Shaping an antibody against a YdhG-like protein

A phenylalanine sat on a loop of the target, a YdhG-like domain-containing protein from Emticicia, where side chains from both halves of an antibody Fv gathered around it. All structures and outcomes here were computed rather than measured, with each effect judged by comparing predicted interfaces.

Target sequence: MNKYISIENFIESQEPLIATLMSQLRVTILNAHPKMIERFMFNTAMFGVKNEFCYFVVLKKNAGIEVGFHRGFQMSNEQGLLESKKRKFIHGVTFRDLEDFKKKEASFKEILQEAIILDDINEKSIFSEILQAGRKKKS

Starting antibody: VH: QVQLVQSGAEVKKPGASVKVSCKASGYFFAEAVIHWVRQAPGQGLEWMGWIGLPLDNENYAQKVQGRVTMTADTSTSTAYMDLRSLRSDDTAVYYCARGLGFYLFSVWGQGTTVTVSS VL: DIVMTQTPLSLSVTPGQPASISCKSSQSPNKSNRNTLTYWYLQKPGQPPQLLIYEASKRASGVPDRFSGSGSGTDFTLKISRVEAEDVGIYYCMQIHGNSATFGQGTKVEIK

In silico complex, binder last:
């Protein structure tokens, strides 16, 4: 059974400070592109334009929120905010609270624009690319 | 290159528990959603739930809610499915499958036969 | 509760002839504007399932061109243009609805 039925329900069920941070992150992402789409899946919100490219993770002990980027490995990381955490593809930006978000906000918006560009120039999601790459090796 | 290798067959009595392991080889374990699917003898596939490592959460099928716990150990790249209060109708082959893109079951384990009999 | 209904449940096909399998869901999958979360799997005798079609119509790596998927909303179809001996097995459709996945009952395909 699903723990949550929507992103609104997911936000409302969080510890108050996490809920406030998540609401701010949601608004920031939705405003990053006029065609940004939000989908609730796997007990979290996923966002994208052509394909979903980022999602929320509530950190253990309510320590904050990570925004994970599916194509993080392809992003410049000029701002130094993306963390691989020993992942090959997904890199994330961590926000501990609203104060931390305010400090990182300008850089986060730049990261969002880079992710939007990567989504636009690639026809397929990173995961579809991985499936098709296996097909090419069999040619 | 990615493989999912499951633990061996189990024979259990009704009321017992079983814990099936699924060891992943390859770099993607921390980025995977691991699904568990079972198949009773002569029957179709039944989805049991998932554990999402990038999401740090899990979800279970209603039929097994309350009896199942899915966990993972990233240091050993191993996922576990623990099914409790076993009944004879839990007799099945249990598969783990890697969800690529959170919902693609592109790589499957070899299956673990669990037999529940008196 | 989501129900996935496959028809037929069994299909006996002369080699080289086409086959068609229908999958109907009791509810539409995700209403996203891009991706239909419908998948097709083949389980050959004695093997785990293998992915054939993802996102309703896209062939997985290594799947021959004779397999095609189509459909939208609640109605989806898998077609095999020319059935071969290696295509024998049980075909399952699967949909993802929110946080859950549901398989159809399966369609057994045999060679006549």
């Amino acid at each position: 059974m699903n723990k949550y039925i929507s992103i609104e329900n997911f936000i409302e069920s969080q510890e108050p400070l996490i809920a406030t941070l998540m609401s701010q992150l949601r608004v920031t992402i939705l405003n990053a592109h006029p065609k940004m789409i939000e989908r609730f899946m796997f007990n979290t919100a996923m966002f994208g334009v052509k394909n979903e490219f980022c999602y929320f993770v509530v950190l253990k002990k309510n320590a904050g929120i990570e925004v994970g980027f599916h194509r993080g490995f392809q992003m410049s990381n000029e701002q130094g905010l993306l963390e691989s955490k020993k992942r090959k593809f997904i890199h994330g930006v961590t926000f501990r609270d609203l104060e931390d978000f305010k400090k990182k906000e300008a850089s986060f918006k730049e990261i969002l624009q880079e992710a939007i560009i990567l989504d636009d120039i690639n026809e397929k999601s990173i995961f579809s690319e991985i499936l098709q790459a296996g097909r090419k090796k069999k040619s | 290159q990615v493989q999912l290798v499951q633990s061996g067959a189990e024979v259990k009595k009704p009321g017992a528990s079983v814990k099936v392991s699924c060891k992943a080889s390859g770099y993607f374990f921390a980025e995977a959603v691991i699904h568990w699917v079972r198949q009773a003898p002569g029957q179709g596939l039944e989805w049991m739930g998932w554990i999402g490592l990038p999401l740090d959460n899990e979800n279970y099928a209603q039929k097994v809610q309350g009896r199942v716990t899915m966990t993972a150990d990233t240091s050993t790249s191993t996922a576990y499915m623990d099914l409790r209060s076993l009944r004879s109708d839990d007799t099945a082959v249990y598969y783990c499958a890697r969800g690529l893109g959170f919902y693609l079951f592109s790589v499957w384990g070899q299956g673990t036969t669990v037999t529940v009999s008196s | 509760d989501i129900v996935m209904t496959q028809t037929p449940l069994s299909l006996s096909v002369t080699p080289g002839q086409p086959a068609s399998i229908s999958c109907k869901s009791s509810q539409s999958p995700n209403k996203s504007n891009r991706n239909t979360l419908t998948y097709w799997y083949l389980q050959k005798p004695g093997q785990p399932p293998q992915l054939l079609i993802y996102e309703a119509s896209k062939r997985a790596s290594g799947v021959p061109d004779r397999f095609s998927g189509s459909g939208s909303g609640t109605d989806f179809t898998l077609k095999i243009s020319r059935v071969e001996a290696e295509d024998v097995g049980i075909y399952y459709c699967m949909q993802i609805h929110g946080n859950s996945a549901t398989f159809g009952q399966g369609t057994k395909v045999e060679i006549k």

Numbering is sequential along each chain rather than following an antibody scheme. Antibody residues are marked heavy or light, and all others belong to the target.

That phenylalanine, F42, began among heavy H35, W50, L55, F102 and Y103 and light N99. Elsewhere, heavy E31 met the target loop from R87 to I90, and heavy L100 lay against a helix carrying F127, I130 and L131. Each trial applied mutations to the running best, initially the starting antibody, and was compared with it.

Trial 1 combined heavy F28A with light S100T. The phenylalanine had rested against F89, while the serine had only grazed N2. Predicted affinity was essentially unchanged, and neither mutation was kept. The alanine lost the F89 contact and just reached K88, and the threonine brushed M1. The aromatic contact therefore seemed dispensable, although new light chain contacts with N51 and E52 might have offset its loss.

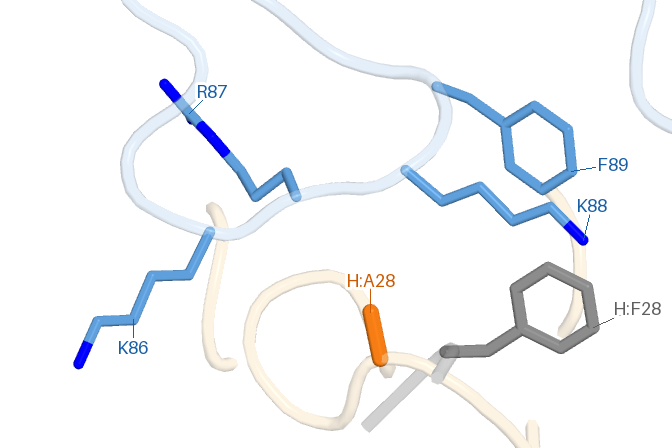
Heavy F28A near target K88 and F89, with the old side chain in gray, the new one in orange and target residues in blue. The close-ups each come from a single predicted structure, whose polar contacts are dashed; the description keeps to bonds found in a majority of the models.

Trial 2 paired heavy S106R with light S32D. The heavy serine had made marginal contact with L131, and the light serine with R39 and E52. Predicted affinity fell sharply, and the running best stood. The variant could not be placed reliably, so no contacts explained the loss. Arginine might have crowded the helix, or aspartate might have been repelled by E52.

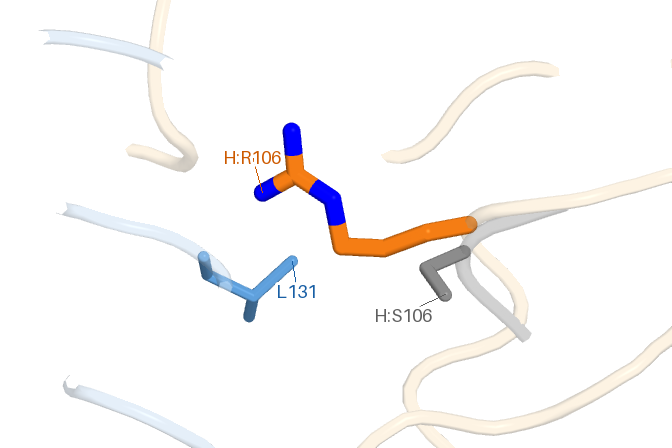
Heavy S106R beside target L131, with the variant laid onto the earlier design's pose.

Trial 3 introduced heavy N57D and light K31Y/A60L. The asparagine had skimmed F42 and N43, and neither light residue had a consistent partner. The result was a predicted gain, and all three mutations were carried forward. Heavy D57 hydrogen bonded to N43, the backbone of light Y31 bonded to R39, and light L60 settled against L131 and R135. Heavy D56 also formed a salt bridge with K60, and light S32 a hydrogen bond with E52. Leucine plausibly covered helix surface beyond an alanine's reach, but the credit could not be divided.

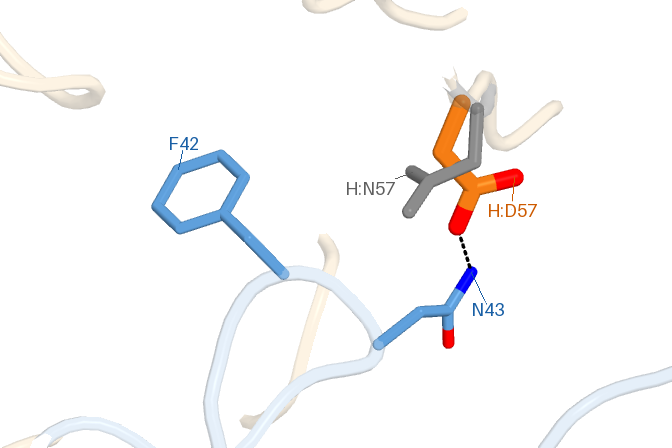
Heavy N57D beside target F42 and N43.

Trial 4 tested heavy P54I with light S100Y. The proline's backbone had hydrogen bonded to Y55, whereas the serine had no lasting contact. The variant underperformed by a wide margin in silico and was dropped. Isoleucine leaned on Y55 without the hydrogen bond, and the tyrosine lay along M1 and N2, bonding to their backbone. Light chain contacts with M41, N51 and E52 disappeared. Because proline restricts backbone geometry, its removal might have unsettled heavy CDR-H2.

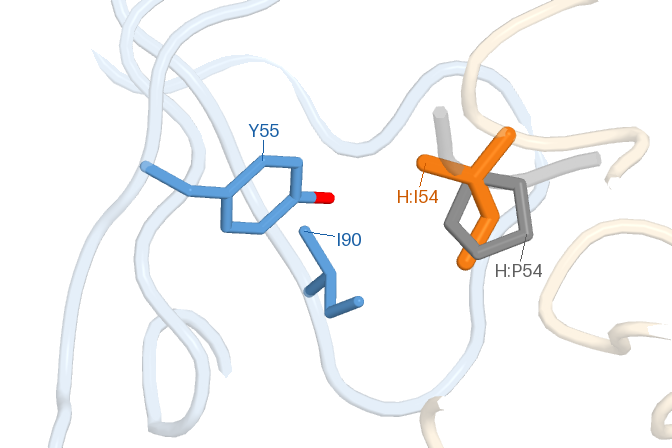
Heavy P54I near target Y55 and I90.

Trial 5 made heavy E58T/Y103H. The glutamate had scarcely reached N43, while the tyrosine had pressed against M41 and F42. A large predicted loss followed, and both mutations were discarded. No dependable pose emerged. The smaller, more polar histidine might have covered this hydrophobic patch less well, but the threonine could equally have been responsible.

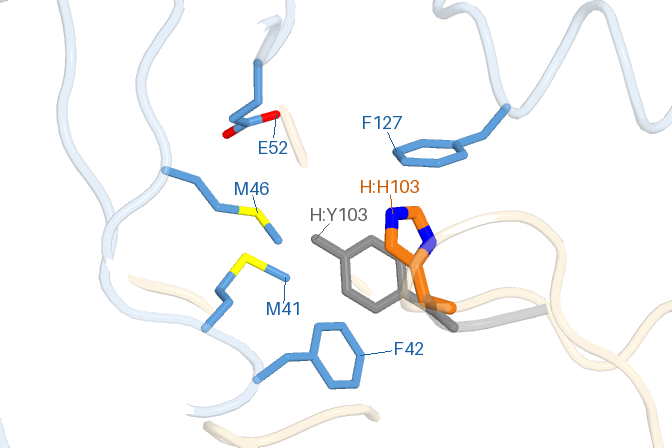
Heavy Y103H among target M41, F42, M46, E52 and F127.

Trial 6 brought together heavy P54I/Y103H and light S100Y. The proline had bonded to Y55, the tyrosine had covered M41 and F42, and the serine had lacked a steady partner. Predicted affinity dropped steeply, leaving the running best in place. There was no trustworthy structure to interpret. Both variants containing heavy P54I had now fared poorly, but both also contained light S100Y, so neither mutation was isolated.

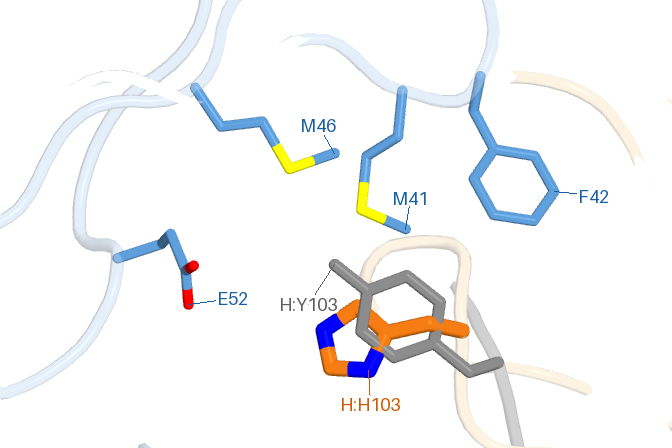
Heavy Y103H with target M41, F42, M46 and E52.

Trial 7 joined heavy E31Y to light N30F. The glutamate had nestled against the loop from R87 to I90, hydrogen bonding to the backbone of K88, F89 and I90, and the asparagine had touched M41. This pair greatly underperformed in silico and was rejected. Its position on the target was uncertain. A carboxylate can accept hydrogen bonds from several backbone amides at once, which tyrosine cannot readily imitate. Losing that arrangement was a likely cause, though the added phenylalanine might also have interfered.

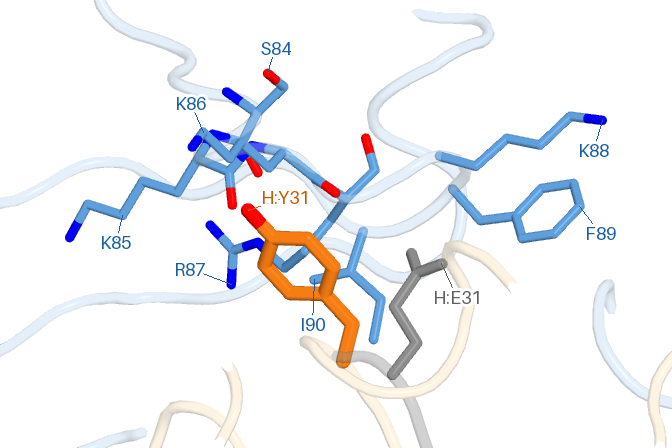
Heavy E31Y beside target residues S84 to I90, with the variant laid onto the earlier design's pose.

Trial 8 combined heavy D57E with light S32W. The aspartate had hydrogen bonded to N43, and the serine had touched M41 and bonded to E52. Predicted affinity fell, so the pair was set aside. Glutamate formed a salt bridge with K3, and tryptophan spread across I37, R39 and much of the stretch from M46 to E52. However, the old hydrogen bonds vanished, as did the contacts of light N30 with M41 and light N33 with N51. The bulky ring might have gained its surface by displacing its own loop, a reminder that more contact need not mean a better fit.

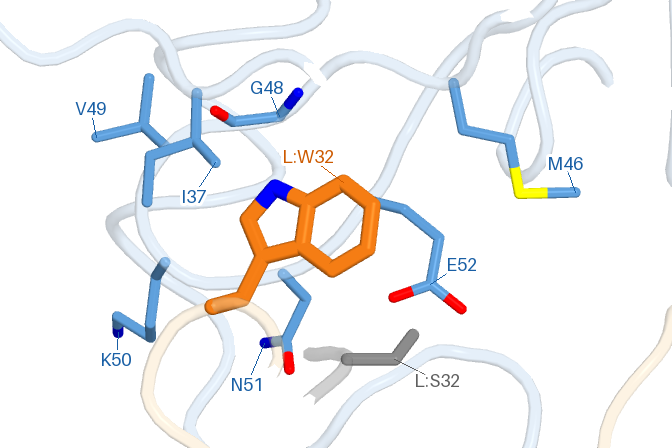
Light S32W near target I37, M46 and G48 to E52, with the old binder laid onto the new pose.

Trial 9 introduced heavy A30I and light N33G. The alanine had grazed R87, while the asparagine had lain against N51 and hydrogen bonded with E52. The variant outperformed the running best in silico and replaced it. Isoleucine reached both K86 and R87, and the glycine backbone bonded to R39 and E52. The long carbon stems of lysine and arginine can support a hydrophobic neighbour, and glycine might have let light CDR-L1 settle more easily. Either could have accounted for the gain.

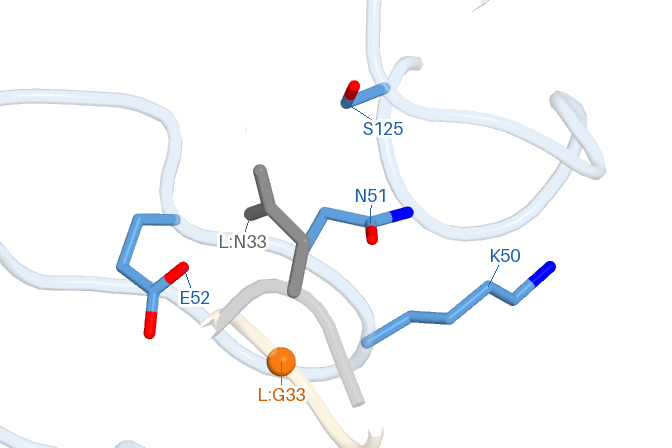
Light N33G near target K50, N51, E52 and S125.

Trial 10 made heavy F102W/Y103H/L104I together with light S100Y. The phenylalanine had contacted F42 and M46, the tyrosine M41 and F42, and the leucine F127 and L131; the serine had brushed N2. Predicted affinity rose, and all four mutations were kept. Heavy W102 retained the old partners and extended to Y55 and I90, while heavy H103 kept F42 and heavy I104 kept L131. Light Y100 lay over M1 and N2 and bonded to their backbone.

Heavy Y103H and light S100Y had each appeared in large predicted losses, so neither was prohibitive in every setting. Perhaps the larger tryptophan complemented the smaller histidine beside it, or perhaps heavy P54I and E58T had caused the earlier losses.

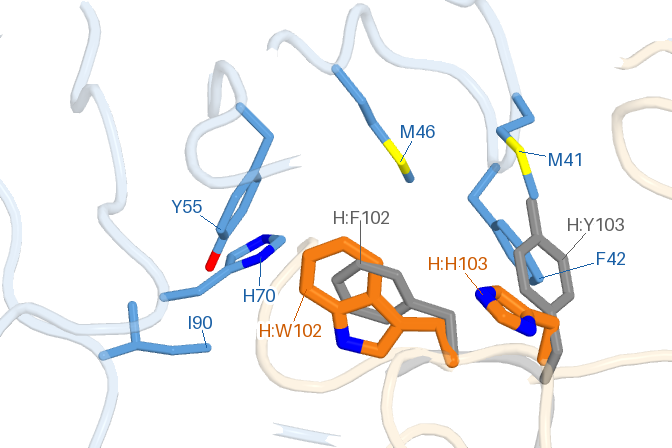
Heavy F102W/Y103H among target M41, F42, M46, Y55, H70 and I90.

Trial 11 tested heavy F28S/S106D. The phenylalanine now rested on K88, and the serine sat at the edge of L131. A predicted gain made this variant the running best. Heavy S28 only skimmed K88, while heavy D106 made fuller contact with L131. Light N99 fitted against N43, and light Y100 lost its hydrogen bond to M1. These small shifts did not clearly explain the gain, though an acidic residue might have suited a helix bearing R135 and K136.

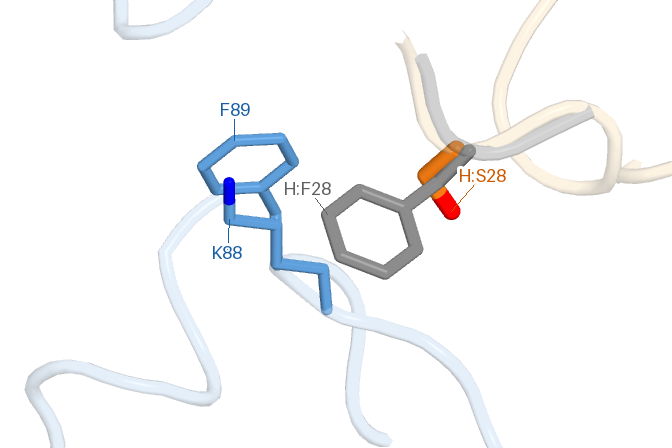
Heavy F28S beside target K88 and F89.

Trial 12 paired heavy H103W with light N99H. The histidine had touched F42, and the asparagine had hydrogen bonded to N2, N43 and the backbone of F42 and N43. The outcome was a predicted loss, and neither mutation was retained. Tryptophan still met F42, but light H99 turned to F40 and kept a hydrogen bond only with N2. Asparagine's compact amide, both donor and acceptor, probably matched the F42 loop better. Crowding by the new tryptophan was also possible, since heavy W102 lost Y55.

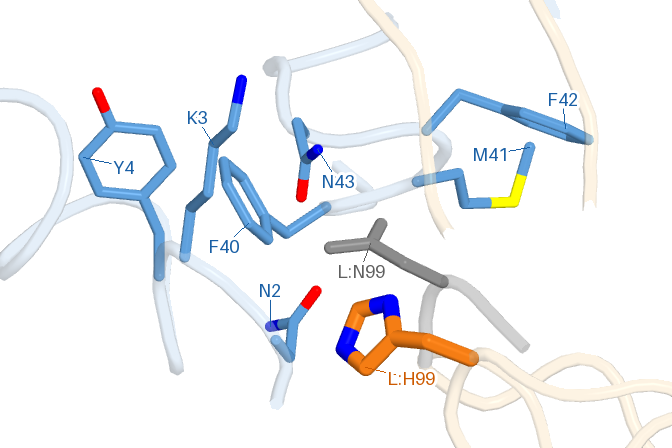
Light N99H near target N2, F40, F42 and N43.

Trial 13 introduced heavy L55F/D57T and light R59K. The leucine had lain against F42 and Y55, the aspartate had a salt bridge to K3 and a hydrogen bond to N43, and the arginine's backbone had bonded to Q132. Predicted affinity held about level, and the running best stayed. Phenylalanine added T44 and M46, threonine kept the N43 bond without the salt bridge, and lysine preserved the backbone bond. Meanwhile, heavy W102 lost Y55 and light N99 no longer sat snugly against F42, so gains and losses might have cancelled.

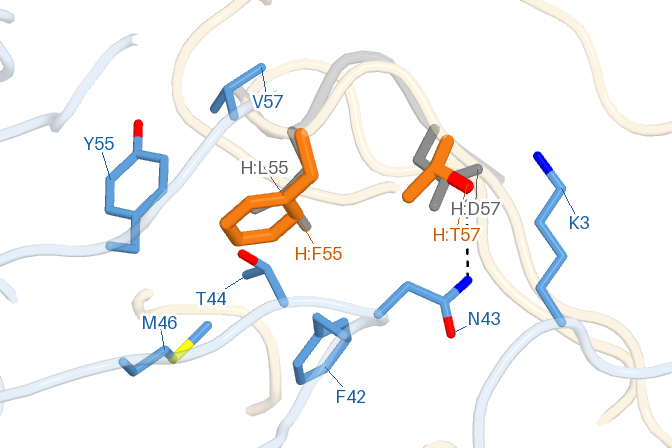
Heavy L55F/D57T among target K3, F42, N43, T44, M46 and Y55.

Trial 14 made heavy E31M/L100E/D106Y. The glutamate had bonded to the backbone from K88 to I90, the leucine had covered F127, I130 and L131, and the aspartate had touched L131. The predicted loss was large, and the mutations were discarded. Without a reliable pose, the cause remained open. Methionine could not reproduce the carboxylate's hydrogen bonds, glutamate would have brought charge to a hydrophobic patch, and tyrosine might have been too bulky.

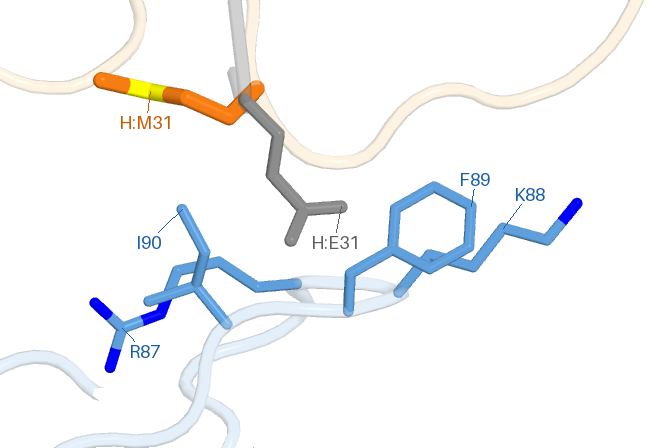
Heavy E31M beside target R87 to I90, with the variant laid onto the earlier design's pose.

The overall best came from trial 11 and far outperformed the starting antibody in silico, with a confidently predicted interface. It carried heavy F28S/A30I/N57D/F102W/Y103H/L104I/S106D and light K31Y/N33G/A60L/S100Y.

Final antibody: VH: QVQLVQSGAEVKKPGASVKVSCKASGYSFIEAVIHWVRQAPGQGLEWMGWIGLPLDDENYAQKVQGRVTMTADTSTSTAYMDLRSLRSDDTAVYYCARGLGWHIFDVWGQGTTVTVSS VL: DIVMTQTPLSLSVTPGQPASISCKSSQSPNYSGRNTLTYWYLQKPGQPPQLLIYEASKRLSGVPDRFSGSGSGTDFTLKISRVEAEDVGIYYCMQIHGNYATFGQGTKVEIK

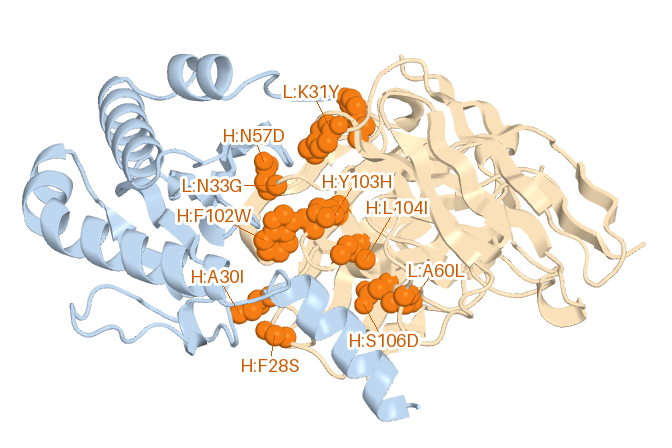
The final complex, with the target in pale blue, the antibody in pale orange and side chains that differ from the start as orange spheres.

The predictions favored a binder that enclosed F42 with aromatic and hydrophobic side chains, here heavy H35, W50, L55, W102 and H103. On the helix around L131, they favored aliphatic residues at heavy 100 and 104 and light 60. They also favored compact polar groups matched to the target's loops: glutamate at heavy 31 for the backbone from K88 to I90, asparagine at light 99 for N2, F42 and N43, and a short hydrogen bonding residue at heavy 57 for N43.

The changes to avoid, as far as these predictions went, were replacing heavy E31, heavy P54 or light N99, putting charge at heavy 100, adding bulk at heavy 106, and placing aspartate or tryptophan at light 32. Because every mutation was tested alongside others, each of these preferences remained an inference.